Interviewer: Which surface of the target does the binder cover?

Designer: A mostly helical face of a cAMP-binding protein from an unclassified Candidatus Peregrinibacteria bacterium, along with a neighbouring loop. Every structure and outcome here comes from prediction rather than measurement.

Interviewer: The target sequence is MSDETQGAFANLKALPLFAAMSDEEIQKILSVAVLQFFPVNYTVIKEGDPGDAMYIIKKGNVEIFKGSEELAVHTTNMAVLSAGDVFGEMALVSDRPRNATARTIEECEIFVLKKSDFDALLSENSALAAKVSTDVIDRMKKNERI

The starting design, a 76-residue minibinder, is MTPEEKRQELIEILQGILKVFEENGIEPMVSKSFLKAQIKAHLPDEDEQEELIAKVDRFPSDEVADAIRELLEALQ

Computed backbone of the complex, before any changes:
Amino acid sequence: MSDETQGAFANLKALPLFAAMSDEEIQKILSVAVLQFFPVNYTVIKEGDPGDAMYIIKKGNVEIFKGSEELAVHTTNMAVLSAGDVFGEMALVSDRPRNATARTIEECEIFVLKKSDFDALLSENSALAAKVSTDVIDRMKKNERI
Amino acid sequence: MTPEEKRQELIEILQGILKVFEENGIEPMVSKSFLKAQIKAHLPDEDEQEELIAKVDRFPSDEVADAIRELLEALQ
């Protein structure tokens, strides 16, 4: 496991969705993620689109922003994410559209975890499925958008 | 866990989701595919799985609370 992959593992454990999971459960989640390569200025997630994947940056930087890409210079950049950072994880449990745009600002290597692959893992493991449902219920109680 | 314990866990998960939905009126924050994954994870009987999944599929994505009510009726 590369140093960037080890950082991604630690950052996953820090996310509420994965916080109750064991190291083995997180490794299983990472095992179904597929490494993909993205050129600079590639839109990985577009605000308003249906979500079908979570993303884990292995290498490179991704900017997160709201507003039209055609007028992006006029919008507020919300964050710049780097190796080990995760984005788009709420698509794994929710049908809500993407609430921000994620665009590469250099060549990136990004693990892509599809919602269908995540659902298949949950289908095989009631303890994991229960842990995820607890996080979902807690977010709903706090009136947090996923 | 025993099959009965897993079934009860599914019931409690669905009840928890429905209660928050009814108390807060929150738009569906839970996808149909998430519900199907929970059904598959907790119920060993494939015929029962398929029956409950079909119940979920009869509802549009913005009526997930009604789907949960039907699931609870069938499970209890």

What happens with p.Ser31His + p.Ala37Tyr + p.Ala41Leu?

Designer: That mutant ranks far worse, with no reliable placement on the target. In the starting binder, loop residue Ser31 hydrogen-bonds to the target's Val93 backbone and to Lys115. On helix 2, Ala37 rests against target Asp119, and Ala41 against Ser123 and Ser126. Bigger side chains may crowd these sites, but no single change can be blamed.

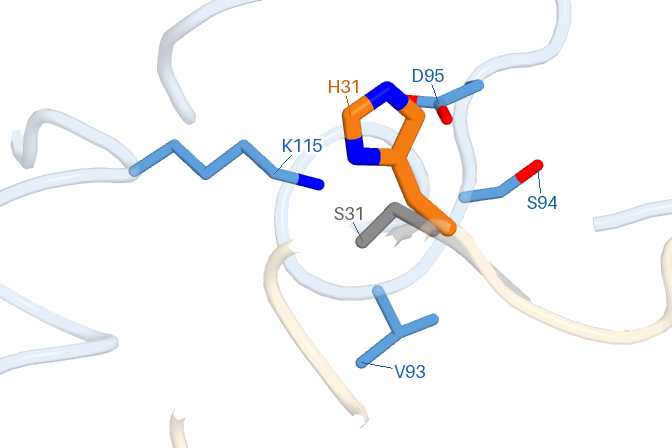
p.Ser31His near target Val93, Ser94, Asp95 and Lys115, laid onto the earlier pose, with the old side chain gray, the new one orange and target residues blue. Only one of the repeated predictions is pictured each time, with dashes for its possible hydrogen bonds; a bond that most other predictions lack is treated as absent in the text.

Interviewer: And p.His42Phe, on helix 2?

Designer: It ranks about the same, so the starting design stays. Histidine touches target Ser126, and phenylalanine also reaches Ala129 and Ala130. However, the binder's Ile13 loses Ala130, so the gain may be only a trade.

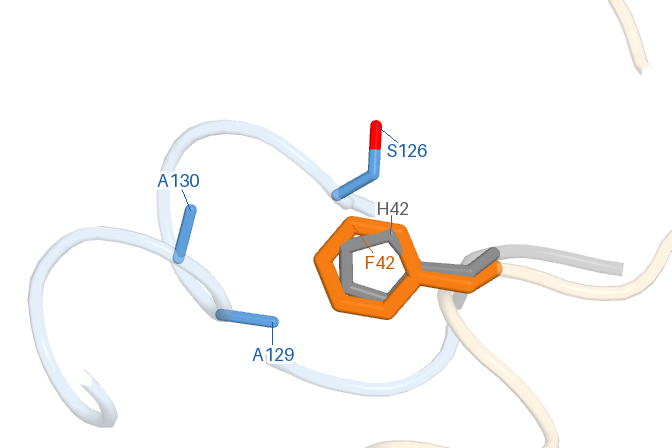
p.His42Phe beside target Ser126, Ala129 and Ala130.

Interviewer: What about p.Ile17Phe, on helix 1?

Designer: This ranks better and becomes the best design so far. Isoleucine lies against the target's Ile137 and Met140. Phenylalanine keeps both and adds Ser133 and Val136, so its broad ring probably covers this largely hydrophobic patch more fully.

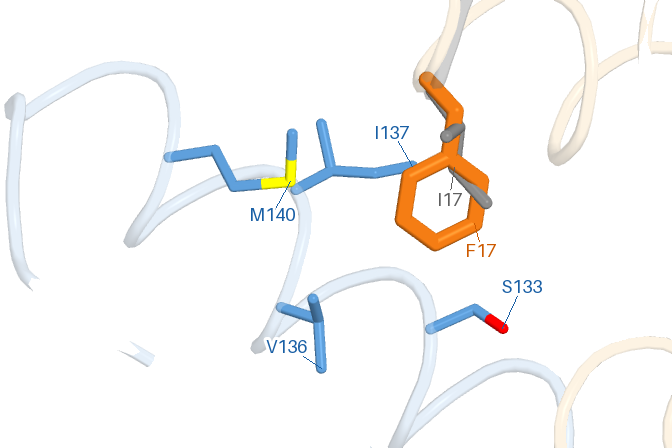
p.Ile17Phe with target Ser133, Val136, Ile137 and Met140.

Interviewer: How does p.Lys40Glu fare?

Designer: It ranks far worse, and the binder has no dependable pose. Lys40, on helix 2, lies against target Ser123, which alone does not explain so large a drop. One possibility is that the new negative charge is unwelcome near the target's Asp119, a helical turn away.

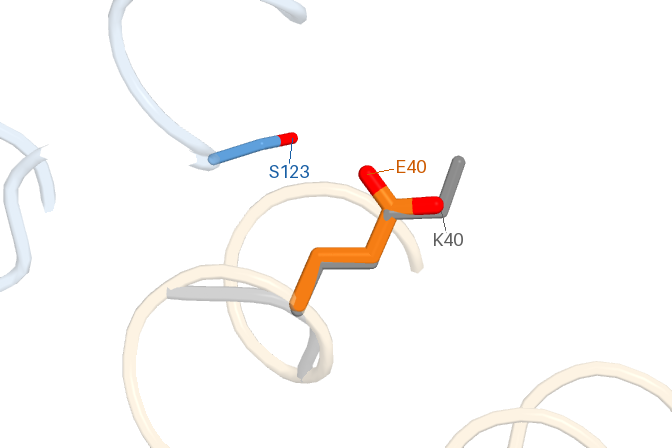
p.Lys40Glu near target Ser123, laid onto the earlier pose.

Interviewer: Take p.Phe17Leu + p.Glu46Pro + p.Ser61Gly.

Designer: The combination ranks worse. Of the ring's target partners, leucine keeps only Ile137. Elsewhere, binder Glu9 loses target Ala130, and binder Gln38 loses a hydrogen bond to Ser133. Position 46, on helix 3, has no steady contact either way, while loop position 61 gives up a faint touch on target Asp95. Losing the ring is a plausible cause, though it is not isolated.

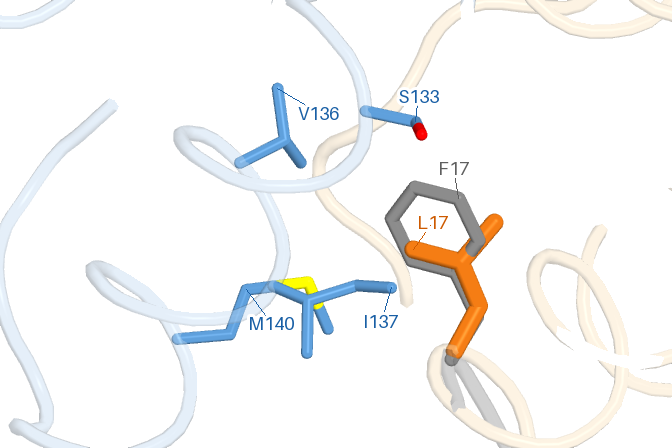
p.Phe17Leu with target Ser133, Val136, Ile137 and Met140.

Interviewer: What does p.Pro28Glu do?

Designer: It ranks better, so Glu28 joins Phe17 in the best design so far. Proline, in the loop before helix 2, only grazes target Met140. Glutamate lies against the target's Arg96, and its backbone hydrogen-bonds to Ser94 and to the backbone of Asp95. Proline has no amide hydrogen and restricts the chain, so replacing it may let the loops pair. The opposite charges may help too.

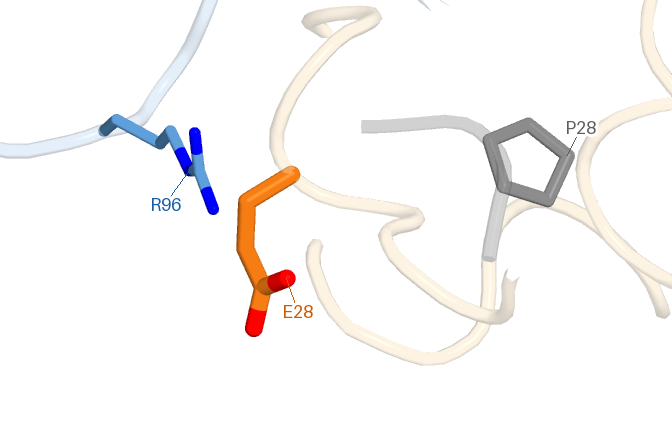
p.Pro28Glu beside target Arg96, with the old binder laid onto the new pose.

Interviewer: And p.Ser33Asn?

Designer: That one ranks worse. Ser33, early in helix 2, hydrogen-bonds to the target's Asp119, whereas asparagine only brushes it. Both are polar, but the short hydroxyl seems better placed to meet the carboxylate.

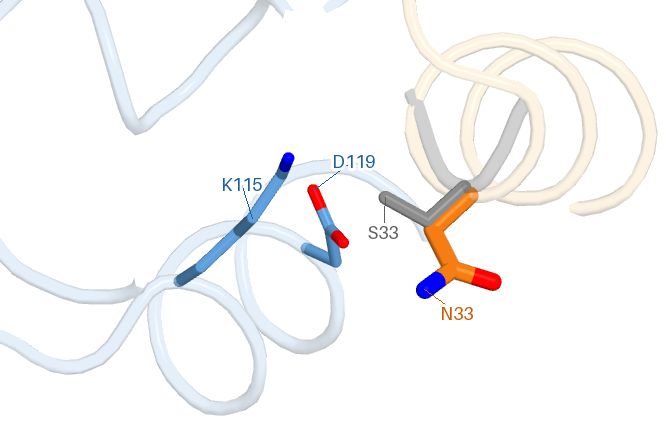
p.Ser33Asn near target Lys115 and Asp119.

Interviewer: What comes of p.Val30Arg?

Designer: The mutant ranks far worse and finds no convincing position. Val30, in the binder's loop, lightly touches target Val93, Asp95, Val136 and Met140. Those surroundings are mostly nonpolar, and a long, charged side chain is probably hard to accommodate there.

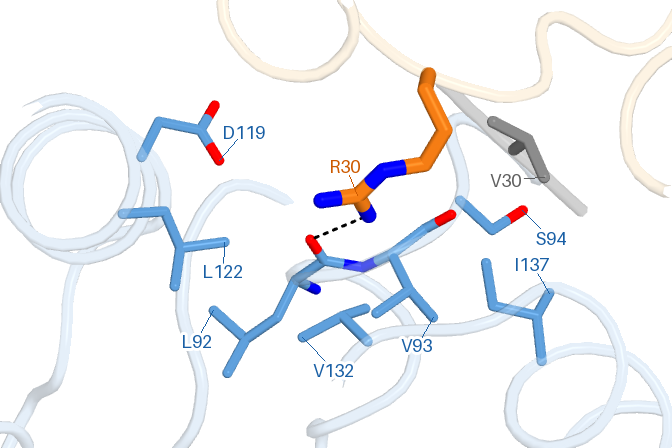
p.Val30Arg with target residues including Leu92, Val93, Leu122 and Val132.

Interviewer: How about p.Ile13Met + p.Val30Ala + p.Lys40Ala?

Designer: Together they rank far worse, leaving the placement uncertain. Ile13, on helix 1, normally sits against target Ala130 and Ser133, and methionine is more flexible. The alanines shorten the side chains facing the target's Val93 region and Ser123. Any of these could cost packing, and their effects cannot be separated.

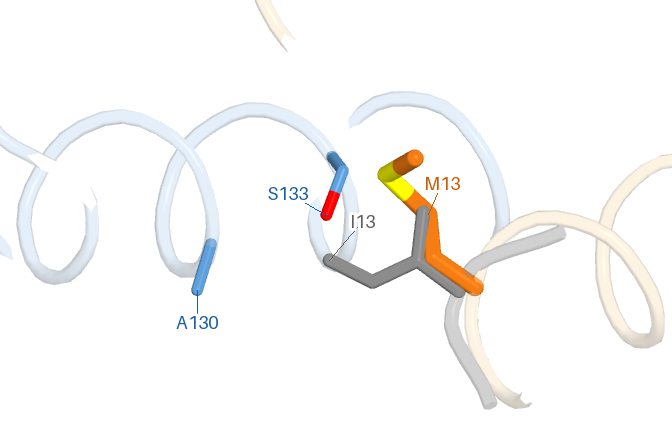
p.Ile13Met beside target Ala130 and Ser133.

Interviewer: And p.Gln38Lys?

Designer: It ranks far worse, with no trustworthy pose. From helix 2, Gln38 rests on target Ala129 and hydrogen-bonds to its backbone and to Ser133. An amide can both donate and accept hydrogen bonds. Lysine only donates, and it brings a charge that this uncharged spot may tolerate poorly.

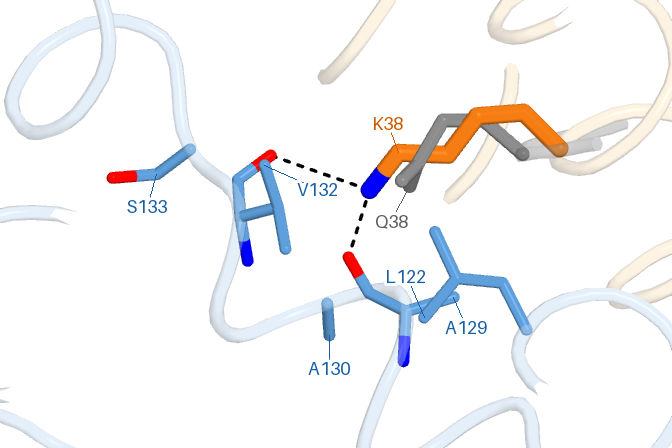
p.Gln38Lys near target Leu122, Ala129, Ala130, Val132 and Ser133.

Interviewer: What is the result of p.Phe34Gln?

Designer: This also ranks far worse, and no clear binding arrangement emerges. Phe34, on helix 2, nestles among the target's Val93, Leu122, Val132 and Ser133. A smaller, polar side chain would likely leave that hydrophobic pocket underfilled.

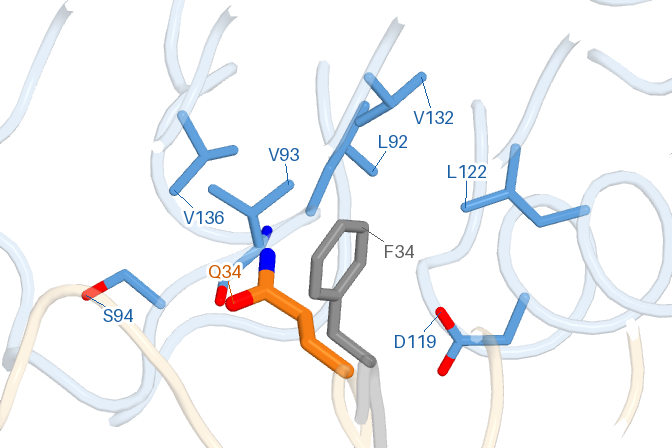
p.Phe34Gln laid onto the earlier pose, near target residues including Val93, Leu122 and Val132.

Interviewer: Consider p.Ser31Asn + p.Ala37Asn + p.Ser61His.

Designer: The set ranks far worse, without a settled pose. In the best design so far, Ser31 hydrogen-bonds to target Val93 and Lys115, Ala37 meets Asp119, and Ser61 now hydrogen-bonds to Asp95. Each change enlarges a small residue in close contact, which suggests crowding but does not locate it.

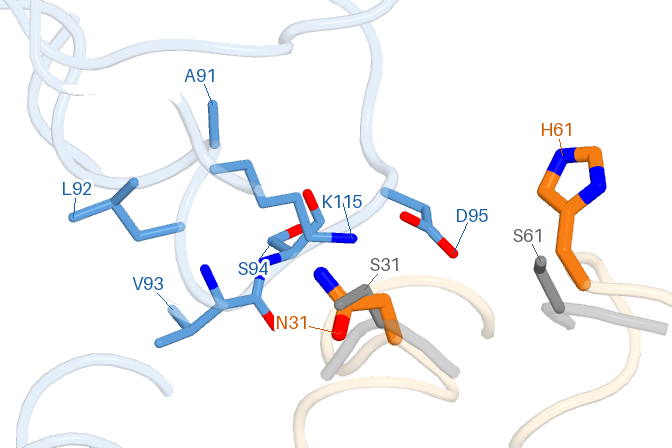
p.Ser31Asn and p.Ser61His near target residues including Val93, Ser94, Asp95 and Lys115.

Interviewer: What about p.Phe34Arg?

Designer: Arginine ranks far worse there, and the binder cannot be placed with confidence. It is large, but it would put a charge where the ring meets target Val93, Leu122 and Val132. Taken with glutamine, this suggests the pocket needs nonpolar bulk.

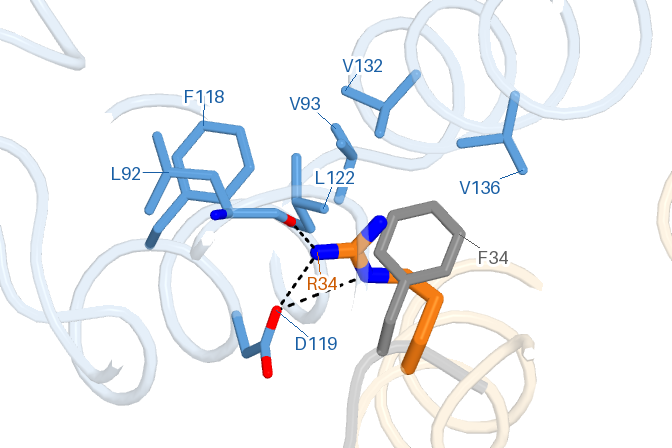
p.Phe34Arg among target residues including Val93, Phe118, Leu122 and Val132.

Interviewer: And p.Ile13Thr + p.Asn24Asp + p.Ala41Pro?

Designer: That mutant ranks far worse. Thr13 loses target Ala130 and only skims Ser133 and Ile137. On helix 1, Asp24 loses asparagine's contact with target Glu144, perhaps through repulsion. Pro41 keeps target Ser123 and Ser126 and adds Asn125, but may distort helix 2. Binder residues 29, 30 and 34 gain contacts, while Phe34 loses Ser133 and Gln38 loses its bond to Ala129. The interface shifts, and no one change is clearly responsible.

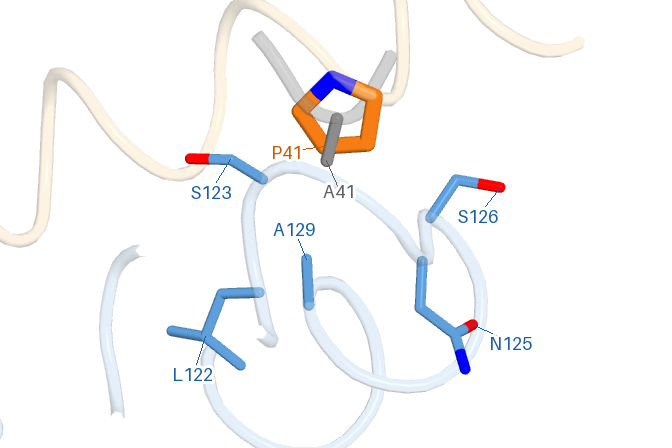
p.Ala41Pro near target Leu122, Ser123, Asn125, Ser126 and Ala129.

Interviewer: How does p.Phe17Ile compare?

Designer: Going back to isoleucine ranks worse. It holds target Ile137 and Met140 but gives up Ser133 and Val136. As in the leucine mutant, binder Glu9 loses Ala130 and Gln38 loses its bond to Ser133. This single change suggests that the ring also helps seat other parts of the interface.

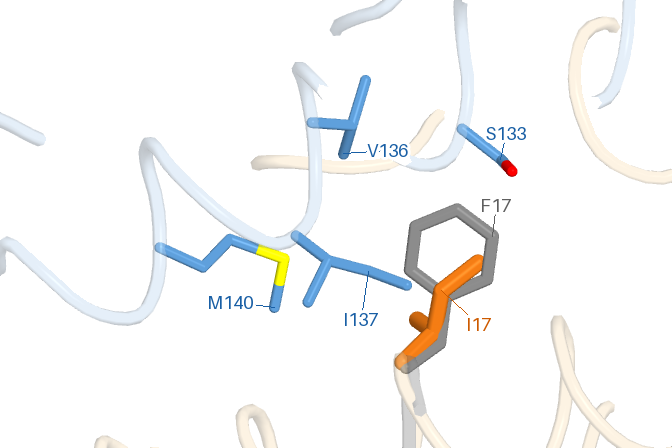
p.Phe17Ile with target Ser133, Val136, Ile137 and Met140.

Interviewer: And p.His42Ile?

Designer: It ranks worse. Isoleucine touches target Ala130 in place of Ser126, while binder Ala41 also loses Ser126 and Phe34 loses Ser133. Histidine and phenylalanine both reach Ser126, so a flat ring may suit this position better than a branched chain.

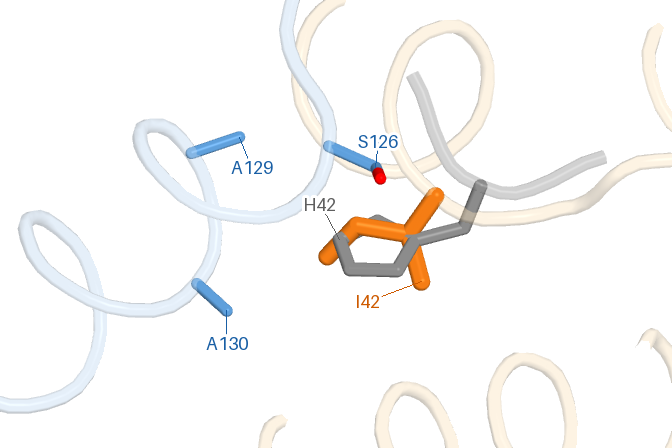
p.His42Ile beside target Ser126, Ala129 and Ala130.

Interviewer: What happens with p.Asn24Lys + p.Met29Arg + p.Val30Ile?

Designer: The mutant ranks better and becomes the best design so far. Where asparagine touched target Glu144, Lys24 lies along Lys141 and hydrogen-bonds to its backbone and to Asn143. Met29 lay against target Arg96, Arg139 and Met140. Arg29 keeps Arg96, and its backbone now makes the bonds to Ser94 and Asp95 seen earlier at position 28. Ile30 stays nonpolar, lightly touching target Val93, Ser94, Val136 and Ile146. The new hydrogen bonds may explain the gain, but the credit belongs to the group.

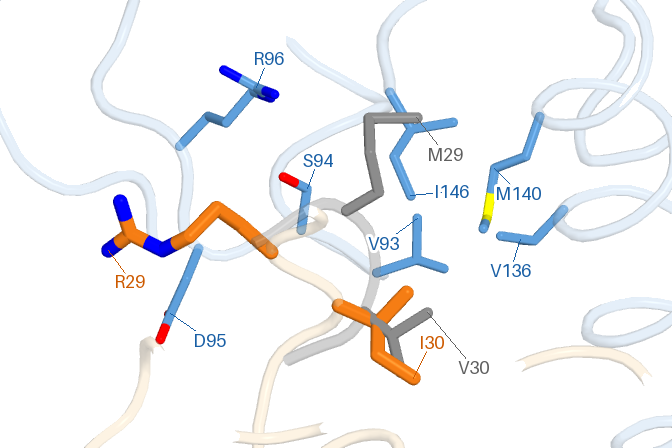
p.Met29Arg and p.Val30Ile near target residues including Val93, Ser94, Asp95 and Arg96.

Interviewer: Which design is best overall?

Designer: The one carrying p.Ile17Phe + p.Asn24Lys + p.Pro28Glu + p.Met29Arg + p.Val30Ile. It ranks far better than the start, and its predicted interface is confident.

Its sequence is MTPEEKRQELIEILQGFLKVFEEKGIEERISKSFLKAQIKAHLPDEDEQEELIAKVDRFPSDEVADAIRELLEALQ

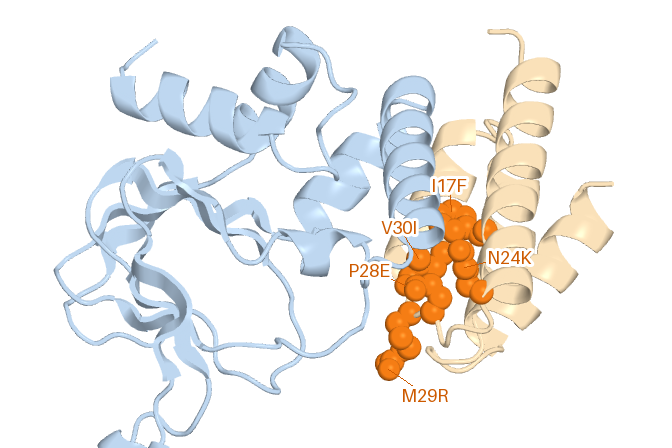
The whole final complex, with the target pale blue, the binder pale orange and side chains that differ from the start as orange spheres.

Interviewer: So what does this target want from a binder?

Designer: The predictions favor aromatic rings on its hydrophobic patches: binder Phe34 against target Val93, Leu122 and Val132, and Phe17 against Val136, Ile137 and Met140. Around them, they favor well-fitted polar partners, with Ser33 for the target's Asp119 and Gln38 for Ala129 and Ser133. They also favor a ring at 42 and keeping Lys40.

In the binder's loop, they favor glutamate over proline at 28, a backbone that pairs with target residues 93 to 95, and a branched nonpolar residue at 30. Lys24 and Arg29 are supported only together with Ile30. Keeping Ile13 and small residues at 31, 37 and 41 looks prudent, though that evidence comes only from combined changes.

The things to avoid, by these predictions, are polar or charged side chains at 34, arginine at 30, lysine at 38, glutamate at 40, and giving up the ring at 17.